# Side-chain substitutions in a nanobody designed against thioredoxin

A lysine, with a positive charge at the tip of a long, flexible side chain, closes the sequence of the target, the small redox protein thioredoxin. The binder was a nanobody of 124 residues. All structures and binding effects described here were predicted by computation, and none was measured in a laboratory.

Target sequence: MKIEILGSGCSKCKELEKRAKEAISRKGLKIDVEHIYDNDKIIERNVFVTPALSIDGKVVVSGRVPSVDELLLLIK

Starting nanobody: QVQLVESGGGLVQAGDSLRLACAASGITSNIDSYGWFRQAPGKEREYIARIDVIDGRTYYADSVKGRYTISRDNAKNTAYLQMNSLKPEDTANYYCAALLHEDIDSAYDVNLYWGQGTQVTVSS

Predicted structure:
């Protein structure tokens, strides 16, 4: 499983990454979290509102920062 | 948009079994998955189980794996948690949660809905 955070590194993007890592830690998963900053790569993934989170290349959240509890269920 | 009502909690002895139910109402067609959480006195809320509505894929926390079974009945929009071999340390308030499908066009900020909780007390 590969998790990607898409966005320019704003405060919401950093918070999303933090919450995603917390959810991963609580589940005991060993998952790489990559942060994609490059706008061209973000658009290539069909993401037009950031921050976004993708799981195995599928965007599951865009334009908001879910709670850790929501991320626990999102990250299957 | 979704309401969840838990039932089946109570006082039992160590080694007993209980079955919790979580009945969903409202706009239930958007439910992606059901989850169970629990919170013991003085502890952080613990994520313990999940079931996907469509394919029935499950997750269990190590603390309950092998003893708890999550299931669902999509026709009734209900999730169940079968709890076997209960221990005093399983004593907690148990919460059902429902995760809705993400609506990217929506103005809603919340896709996770909670029940009121049902108390499970396991005495030795």
């Amino acid at each position: 499983m590969k998790i990607e955070i898409l966005g320019s590194g704003c405060s919401k993007c950093k918070e999303l990454e933090k919450r995603a890592k917390e959810a991963i830690s609580r589940k005991g998963l060993k998952i790489d979290v990559e942060h994609i900053y490059d706008n061209d790569k973000i658009i290539e993934r069909n993401v037009f509102v950031t921050p976004a989170l993708s799981i195995d290349g599928k965007v599951v959240v865009s334009g908001r920062v879910p709670s850790v509890d929501e991320l626990l269920l999102l990250i299957k | 948009q979704v309401q969840l009502v838990e039932s089946g909690g109570g006082l039992v002895q160590a080694g007993d079994s209980l079955r919790l139910a979580c009945a969903a109402s409202g706009i239930t067609s958007n439910i992606d998955s059901y989850g169970w959480f629990r919170q013991a006195p003085g502890k952080e809320r613990e994520y313990i189980a999940r079931i996907d509505v469509i394919d029935g894929r499950t997750y269990y926390a190590d603390s309950v794996k092998g003893r708890y079974t999550i299931s669902r009945d999509n026709a009734k929009n209900t999730a169940y948690l079968q709890m076997n071999s209960l221990k005093p340390e399983d004593t907690a308030n148990y919460y059902c949660a429902a995760l809705l499908h993400e609506d990217i066009d929506s103005a809603y900020d919340v896709n996770l809905y909670w029940g009121q909780g049902t108390q499970v007390t396991v005495s030795s």

Residues are numbered sequentially along each chain, without an antibody numbering scheme. Every substitution was made in the nanobody, on the best design so far. That was initially the starting design, which could not be placed on the target with confidence.

## Trial 1: A107N

A107N replaced a small alanine in CDR3, which had no reliable contacts, with a polar asparagine. Applied to the best design so far, it was predicted to disfavor binding. The amide offered new ways to hydrogen bond, but the binder's placement stayed uncertain, and the alanine was kept.

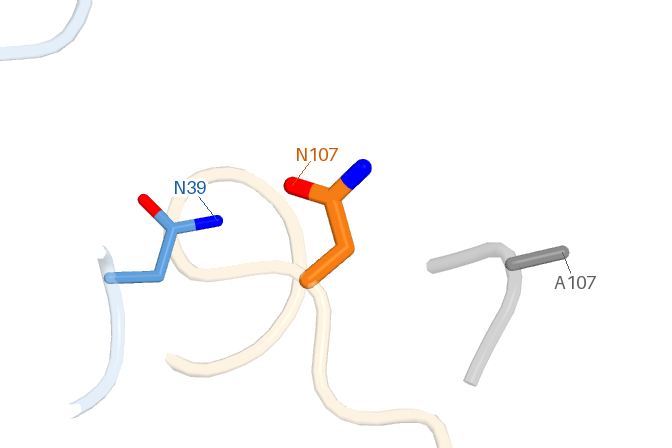
A107N near target N39, with the earlier binder overlaid on the new pose, the old side chain in gray, the new one in orange and target residues in blue. Throughout, dashed lines are the polar contacts of just the one model drawn; some don't hold up in repeat predictions, and the text doesn't count them.

## Trial 2: S33G

S33G removed the side chain of a CDR1 serine that had no known partner. By the prediction, this binder might well bind the target less avidly. No dependable pose appeared. Glycine makes a loop more flexible and offers little surface for packing, either of which could have mattered.

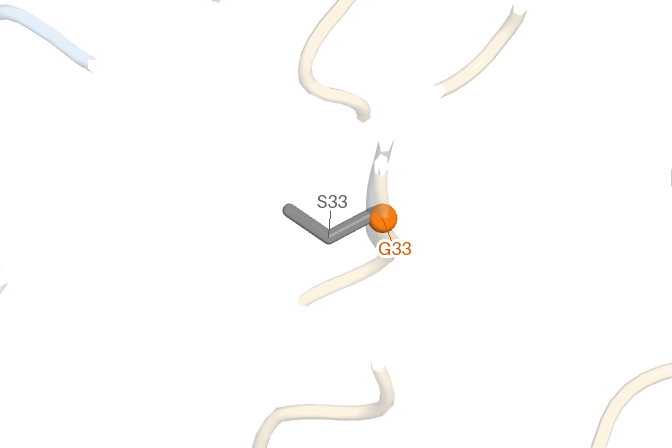
S33G with the earlier binder overlaid on the new pose and no target residue close enough to draw.

## Trial 3: V110Y

V110Y exchanged a compact CDR3 valine, whose contacts were undefined, for a large aromatic residue. The modelled association with the target seemed to deteriorate. The binding arrangement remained unresolved, so the result could not be traced to any contact, and the valine stayed.

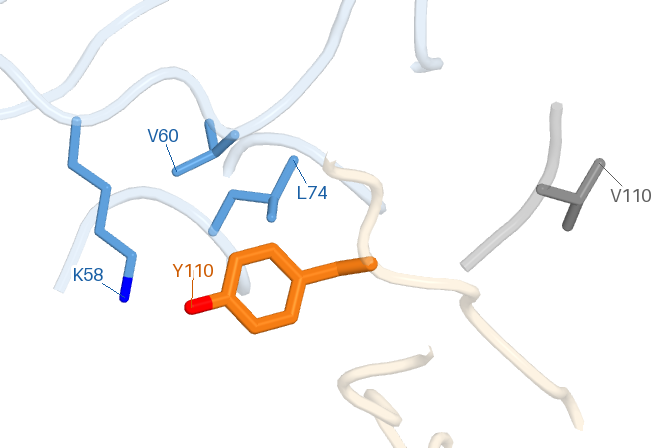
V110Y near target K58, V60 and L74, with the earlier binder overlaid on the new pose.

## Trial 4: D32P

D32P put proline in place of a CDR1 aspartate with no established contacts. The prediction marked it as affinity-reducing. The substitution removed a negative charge and restricted the backbone, and without a trustworthy pose the two effects could not be separated.

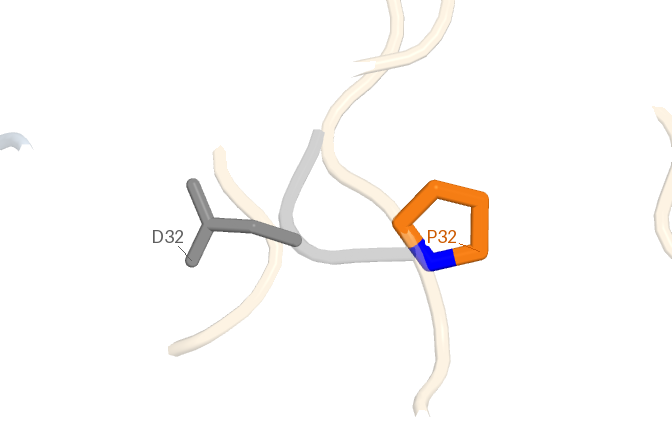
D32P with the earlier binder overlaid on the new pose and no target residue within drawing range.

## Trial 5: R50Y

R50Y traded a positively charged CDR2 arginine, which had no assignable partner, for tyrosine. Judged against the best design so far, the variant's predicted hold on the target was looser. A broad, rigid ring did not settle the binder onto a site, and the substitution was dropped.

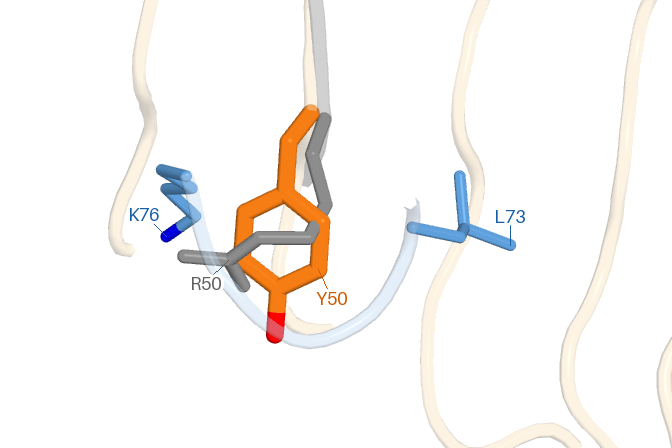
R50Y near target L73 and K76, with the earlier binder overlaid on the new pose.

## Trial 6: D52T

D52T replaced a CDR2 aspartate of unknown contacts with threonine, which is neutral and branches close to the backbone. In the computed comparison, the mutant looked like a step backward. Its position on the target was still in doubt, leaving no structural explanation.

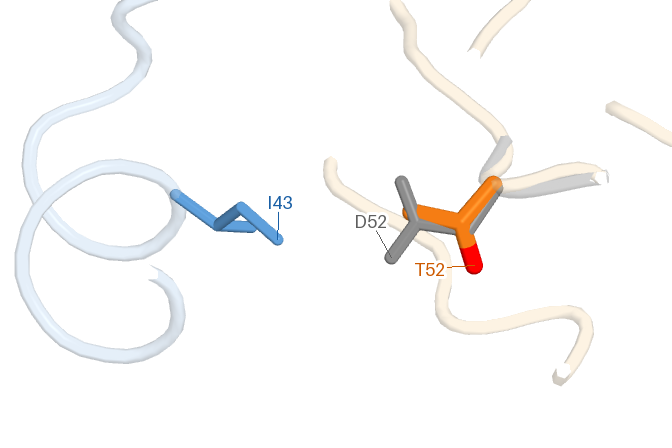
D52T near target I43, with the earlier binder overlaid on the new pose.

## Trial 7: D52S

D52S changed the same aspartate, still without a defined partner, to the smaller serine. Relative to the best design so far, it was expected to disfavor binding. Again no reliable pose formed. Serine lacks threonine's methyl group, so branching alone was unlikely to explain both results.

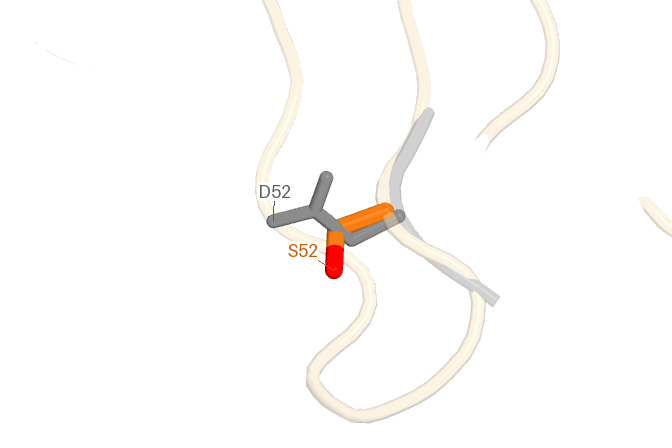
D52S with the earlier binder overlaid on the new pose and no target residue near enough to show.

## Trial 8: D52W

D52W gave that position the largest side chain, tryptophan. The calculation suggested that the binder might well bind less avidly, and it again yielded no credible contacts. Small and large replacements had all removed a negative charge, which suggested that the charge was useful. The aspartate stayed.

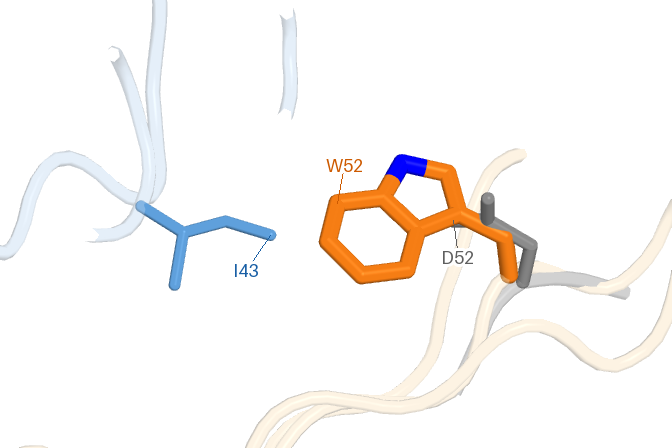
D52W near target I43, with the earlier binder overlaid on the new pose.

## Trial 9: R57H

R57H replaced a CDR2 arginine, whose contacts could not be assigned, with the shorter and mostly uncharged histidine. The predicted association seemed to weaken. The complex remained too uncertain to show why, and the histidine was discarded.

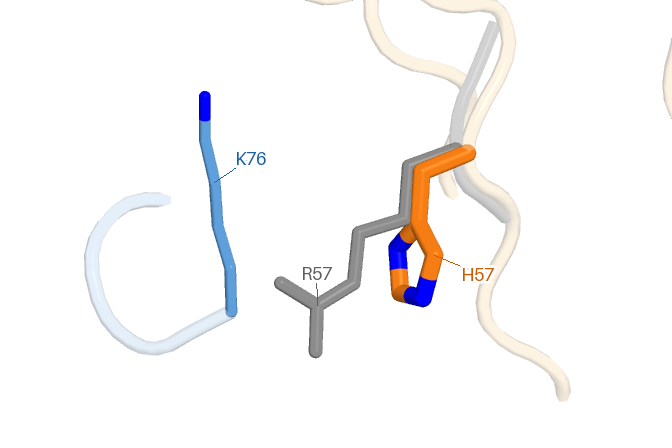
R57H shown with target K76.

## Trial 10: Y59F

Y59F removed the hydroxyl from a CDR2 tyrosine with no established partner, leaving its ring intact. The computed effect was to reduce affinity. The hydroxyl might have served in a hydrogen bond, but there was no reliable pose in which to check, and the tyrosine was retained.

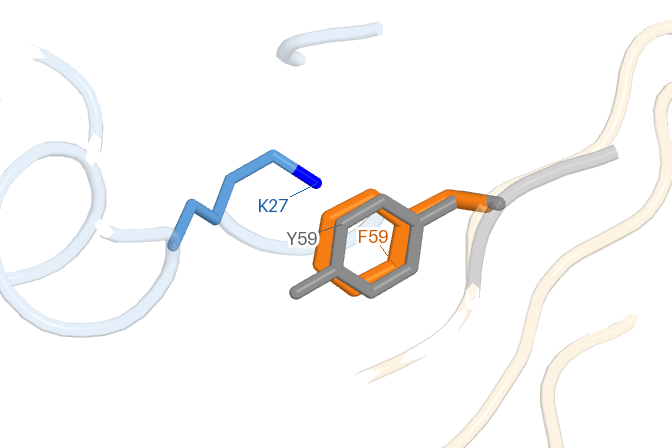
Y59F shown with target K27.

## Trial 11: R57N

R57N put a short, neutral amide in place of the CDR2 arginine, whose contacts were still undefined. Compared with the best design so far, the variant had a looser predicted hold and no clearer placement. Like histidine, asparagine gave up reach and charge, so either might have counted. The starting design remained the best so far.

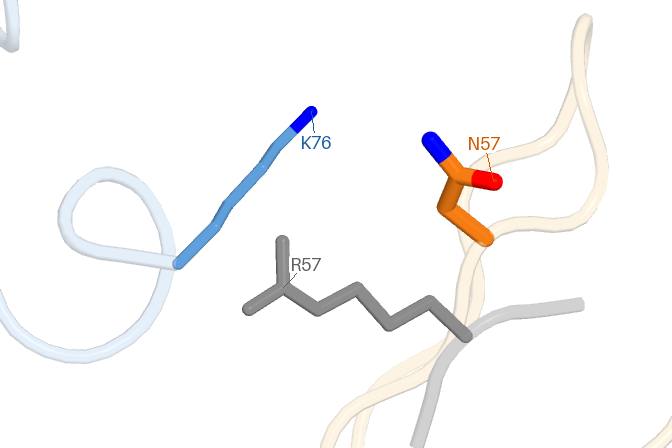
R57N shown with target K76.

## Trial 12: R50L

R50L replaced the binder's R50, which had no dependable contacts, with an aliphatic leucine. In the prediction, this mutant looked like an improvement, and it became the best design so far.

The binder now adopted a credible pose, with L50 packed against target L73, in a helix, and the terminal K76. Leucine suits both a neighboring leucine and the hydrocarbon stem of a lysine, whereas arginine would have brought like charges together. Tyrosine had also removed that charge without benefit, so the size and shape of leucine probably mattered too.

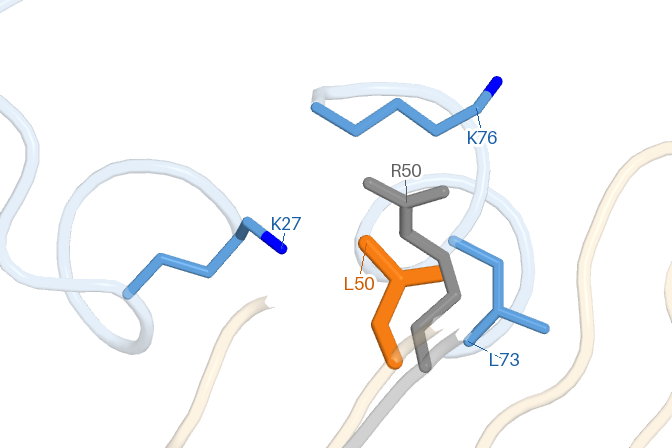
R50L shown with target K27, L73 and K76.

## Trial 13: D52L

D52L was made in the design carrying R50L, where the binder's D52 packed against target K76 and formed a salt bridge with it. Applied to this design, the substitution was predicted to disfavor binding strongly.

The pose became unreliable again. Leucine is similar to aspartate in size but cannot pair with a positive charge, so loss of the salt bridge was the likely cause. That reading also fitted the threonine, serine and tryptophan variants, although they had been tested without a defined interface. D52 was kept.

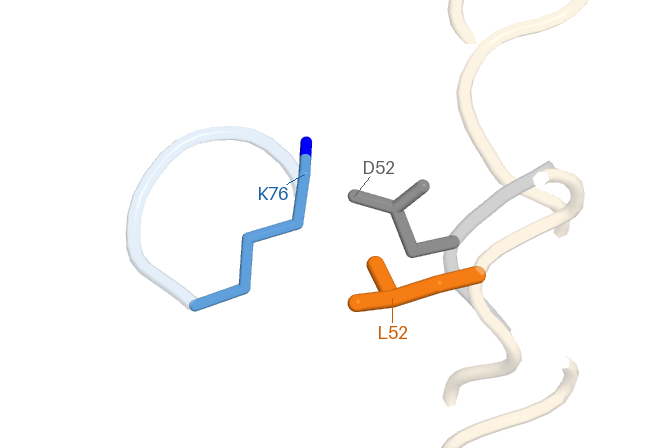
D52L shown with target K76.

## Trial 14: Y108P

Y108P introduced proline into CDR3, where the tyrosine had packed against target V59 and made a backbone-to-backbone hydrogen bond with target S62. According to the model, this binder might well bind more avidly, and the substitution was carried forward alongside R50L.

P108 packed against V59, V60 and S62 in the target's strand and kept the hydrogen bond. Proline has no backbone NH, but its carbonyl can still accept such a bond. The binder's D109 gained a backbone-to-backbone hydrogen bond with target V60, its V110 began packing against target V61, and its S33 formed a hydrogen bond to the backbone of target L73. Packing between binder F37 and target L72 was lost. The proline probably held CDR3 in a shape that lay well along the strand, benefiting its neighbors as well.

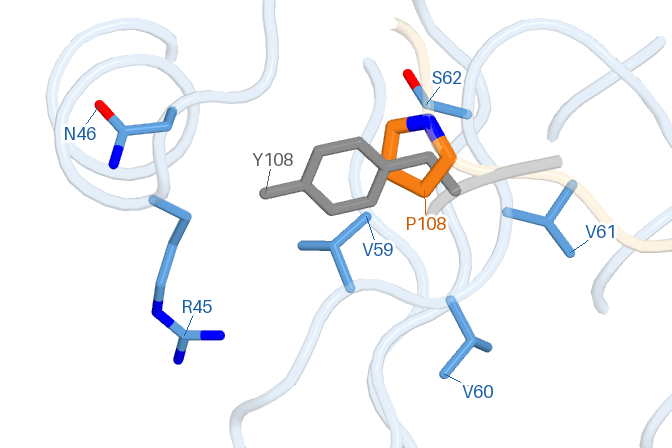
Y108P shown with target R45, N46, V59, V60, V61 and S62.

## Trial 15: G35I

G35I added a branched hydrophobic side chain in CDR1, where the glycine had only grazed target L73. The modelled association seemed to deteriorate sharply, and the binder no longer had a dependable pose.

A faint contact does not necessarily mean there is room to fill. The isoleucine may have crowded L73 or neighboring binder residues, or the backbone may have needed glycine's freedom. The glycine stayed.

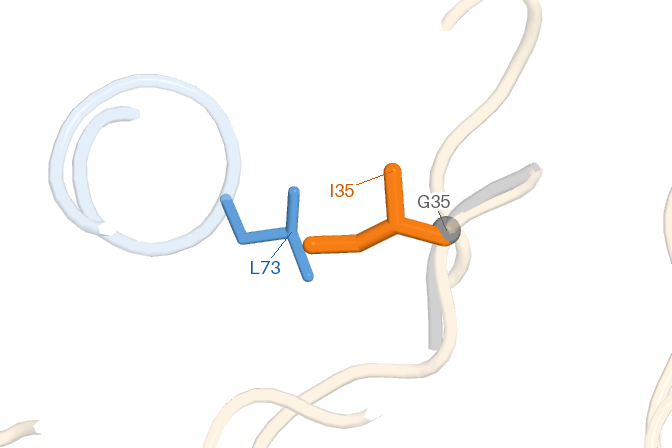
G35I beside target L73, with the variant overlaid on the earlier design's pose.

## Trial 16: S33I

S33I placed isoleucine in CDR1, where the serine had been hydrogen bonded to the backbone of target L73. The prediction marked the substitution as affinity-enhancing, and it was kept.

I33 packed against L73 in place of the hydrogen bond. Three polar contacts with target K76 also disappeared: a salt bridge from binder D32, and hydrogen bonds to its backbone from binder R57 and Y59. Covering more of the hydrophobic L73 apparently outweighed these losses, perhaps because exposed polar contacts must compete with water. Glycine at this position, tried in the starting design, had offered no such cover.

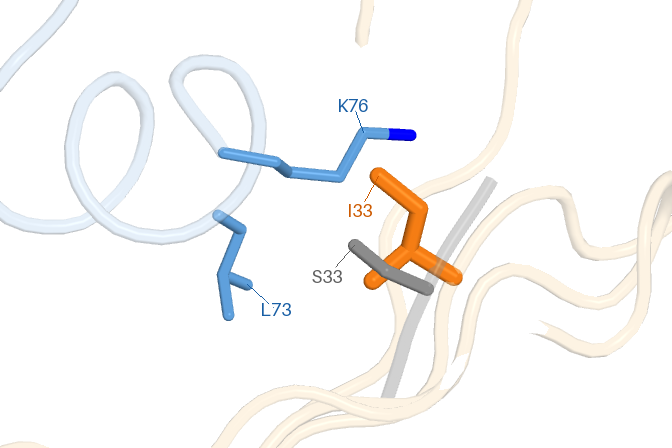
S33I shown with target L73 and K76.

## What the predictions favored on this target

The best design overall was R50L/Y108P/S33I. Its predicted binding was far better than that of the starting design, although the modelled interface was only moderately confident.

Final nanobody: QVQLVESGGGLVQAGDSLRLACAASGITSNIDIYGWFRQAPGKEREYIALIDVIDGRTYYADSVKGRYTISRDNAKNTAYLQMNSLKPEDTANYYCAALLHEDIDSAPDVNLYWGQGTQVTVSS

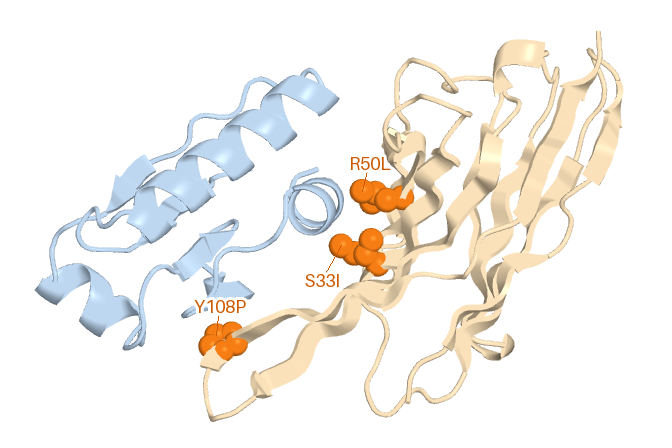
The final complex, with the target in pale blue, the binder in pale orange and the side chains that differ from the start as orange spheres.

The predictions favored hydrophobic cover for the target's last helix. Binder I33, F37, L50 and L99 all packed against target L73, with L99 also reaching E70 and L74. Aliphatic side chains were preferred at binder positions 33 and 50. Target K76 was best served by packing from binder L50 and Y59 together with a negative charge from D52.

Along the target's strand, the predictions favored proline at binder position 108, with backbone hydrogen bonds from P108 to target S62 and from D109 to target V60. Binder D109 also formed a salt bridge with target R64, while V110 packed against target V61 and L74 and hydrogen bonded to R64 through its backbone.

Further contacts were present but never tested by substitution. Binder R45 paired with target D69, L112 packed against target D69 and E70, W114 against target D69, and Y47 against target K27.

The clearest changes to avoid, by these predictions, were removing the charge at binder position 52 and putting a bulky residue in place of G35. Arginine and tyrosine were both less suitable than leucine at position 50. The other rejected substitutions were weaker guides, because they were compared without a reliable pose.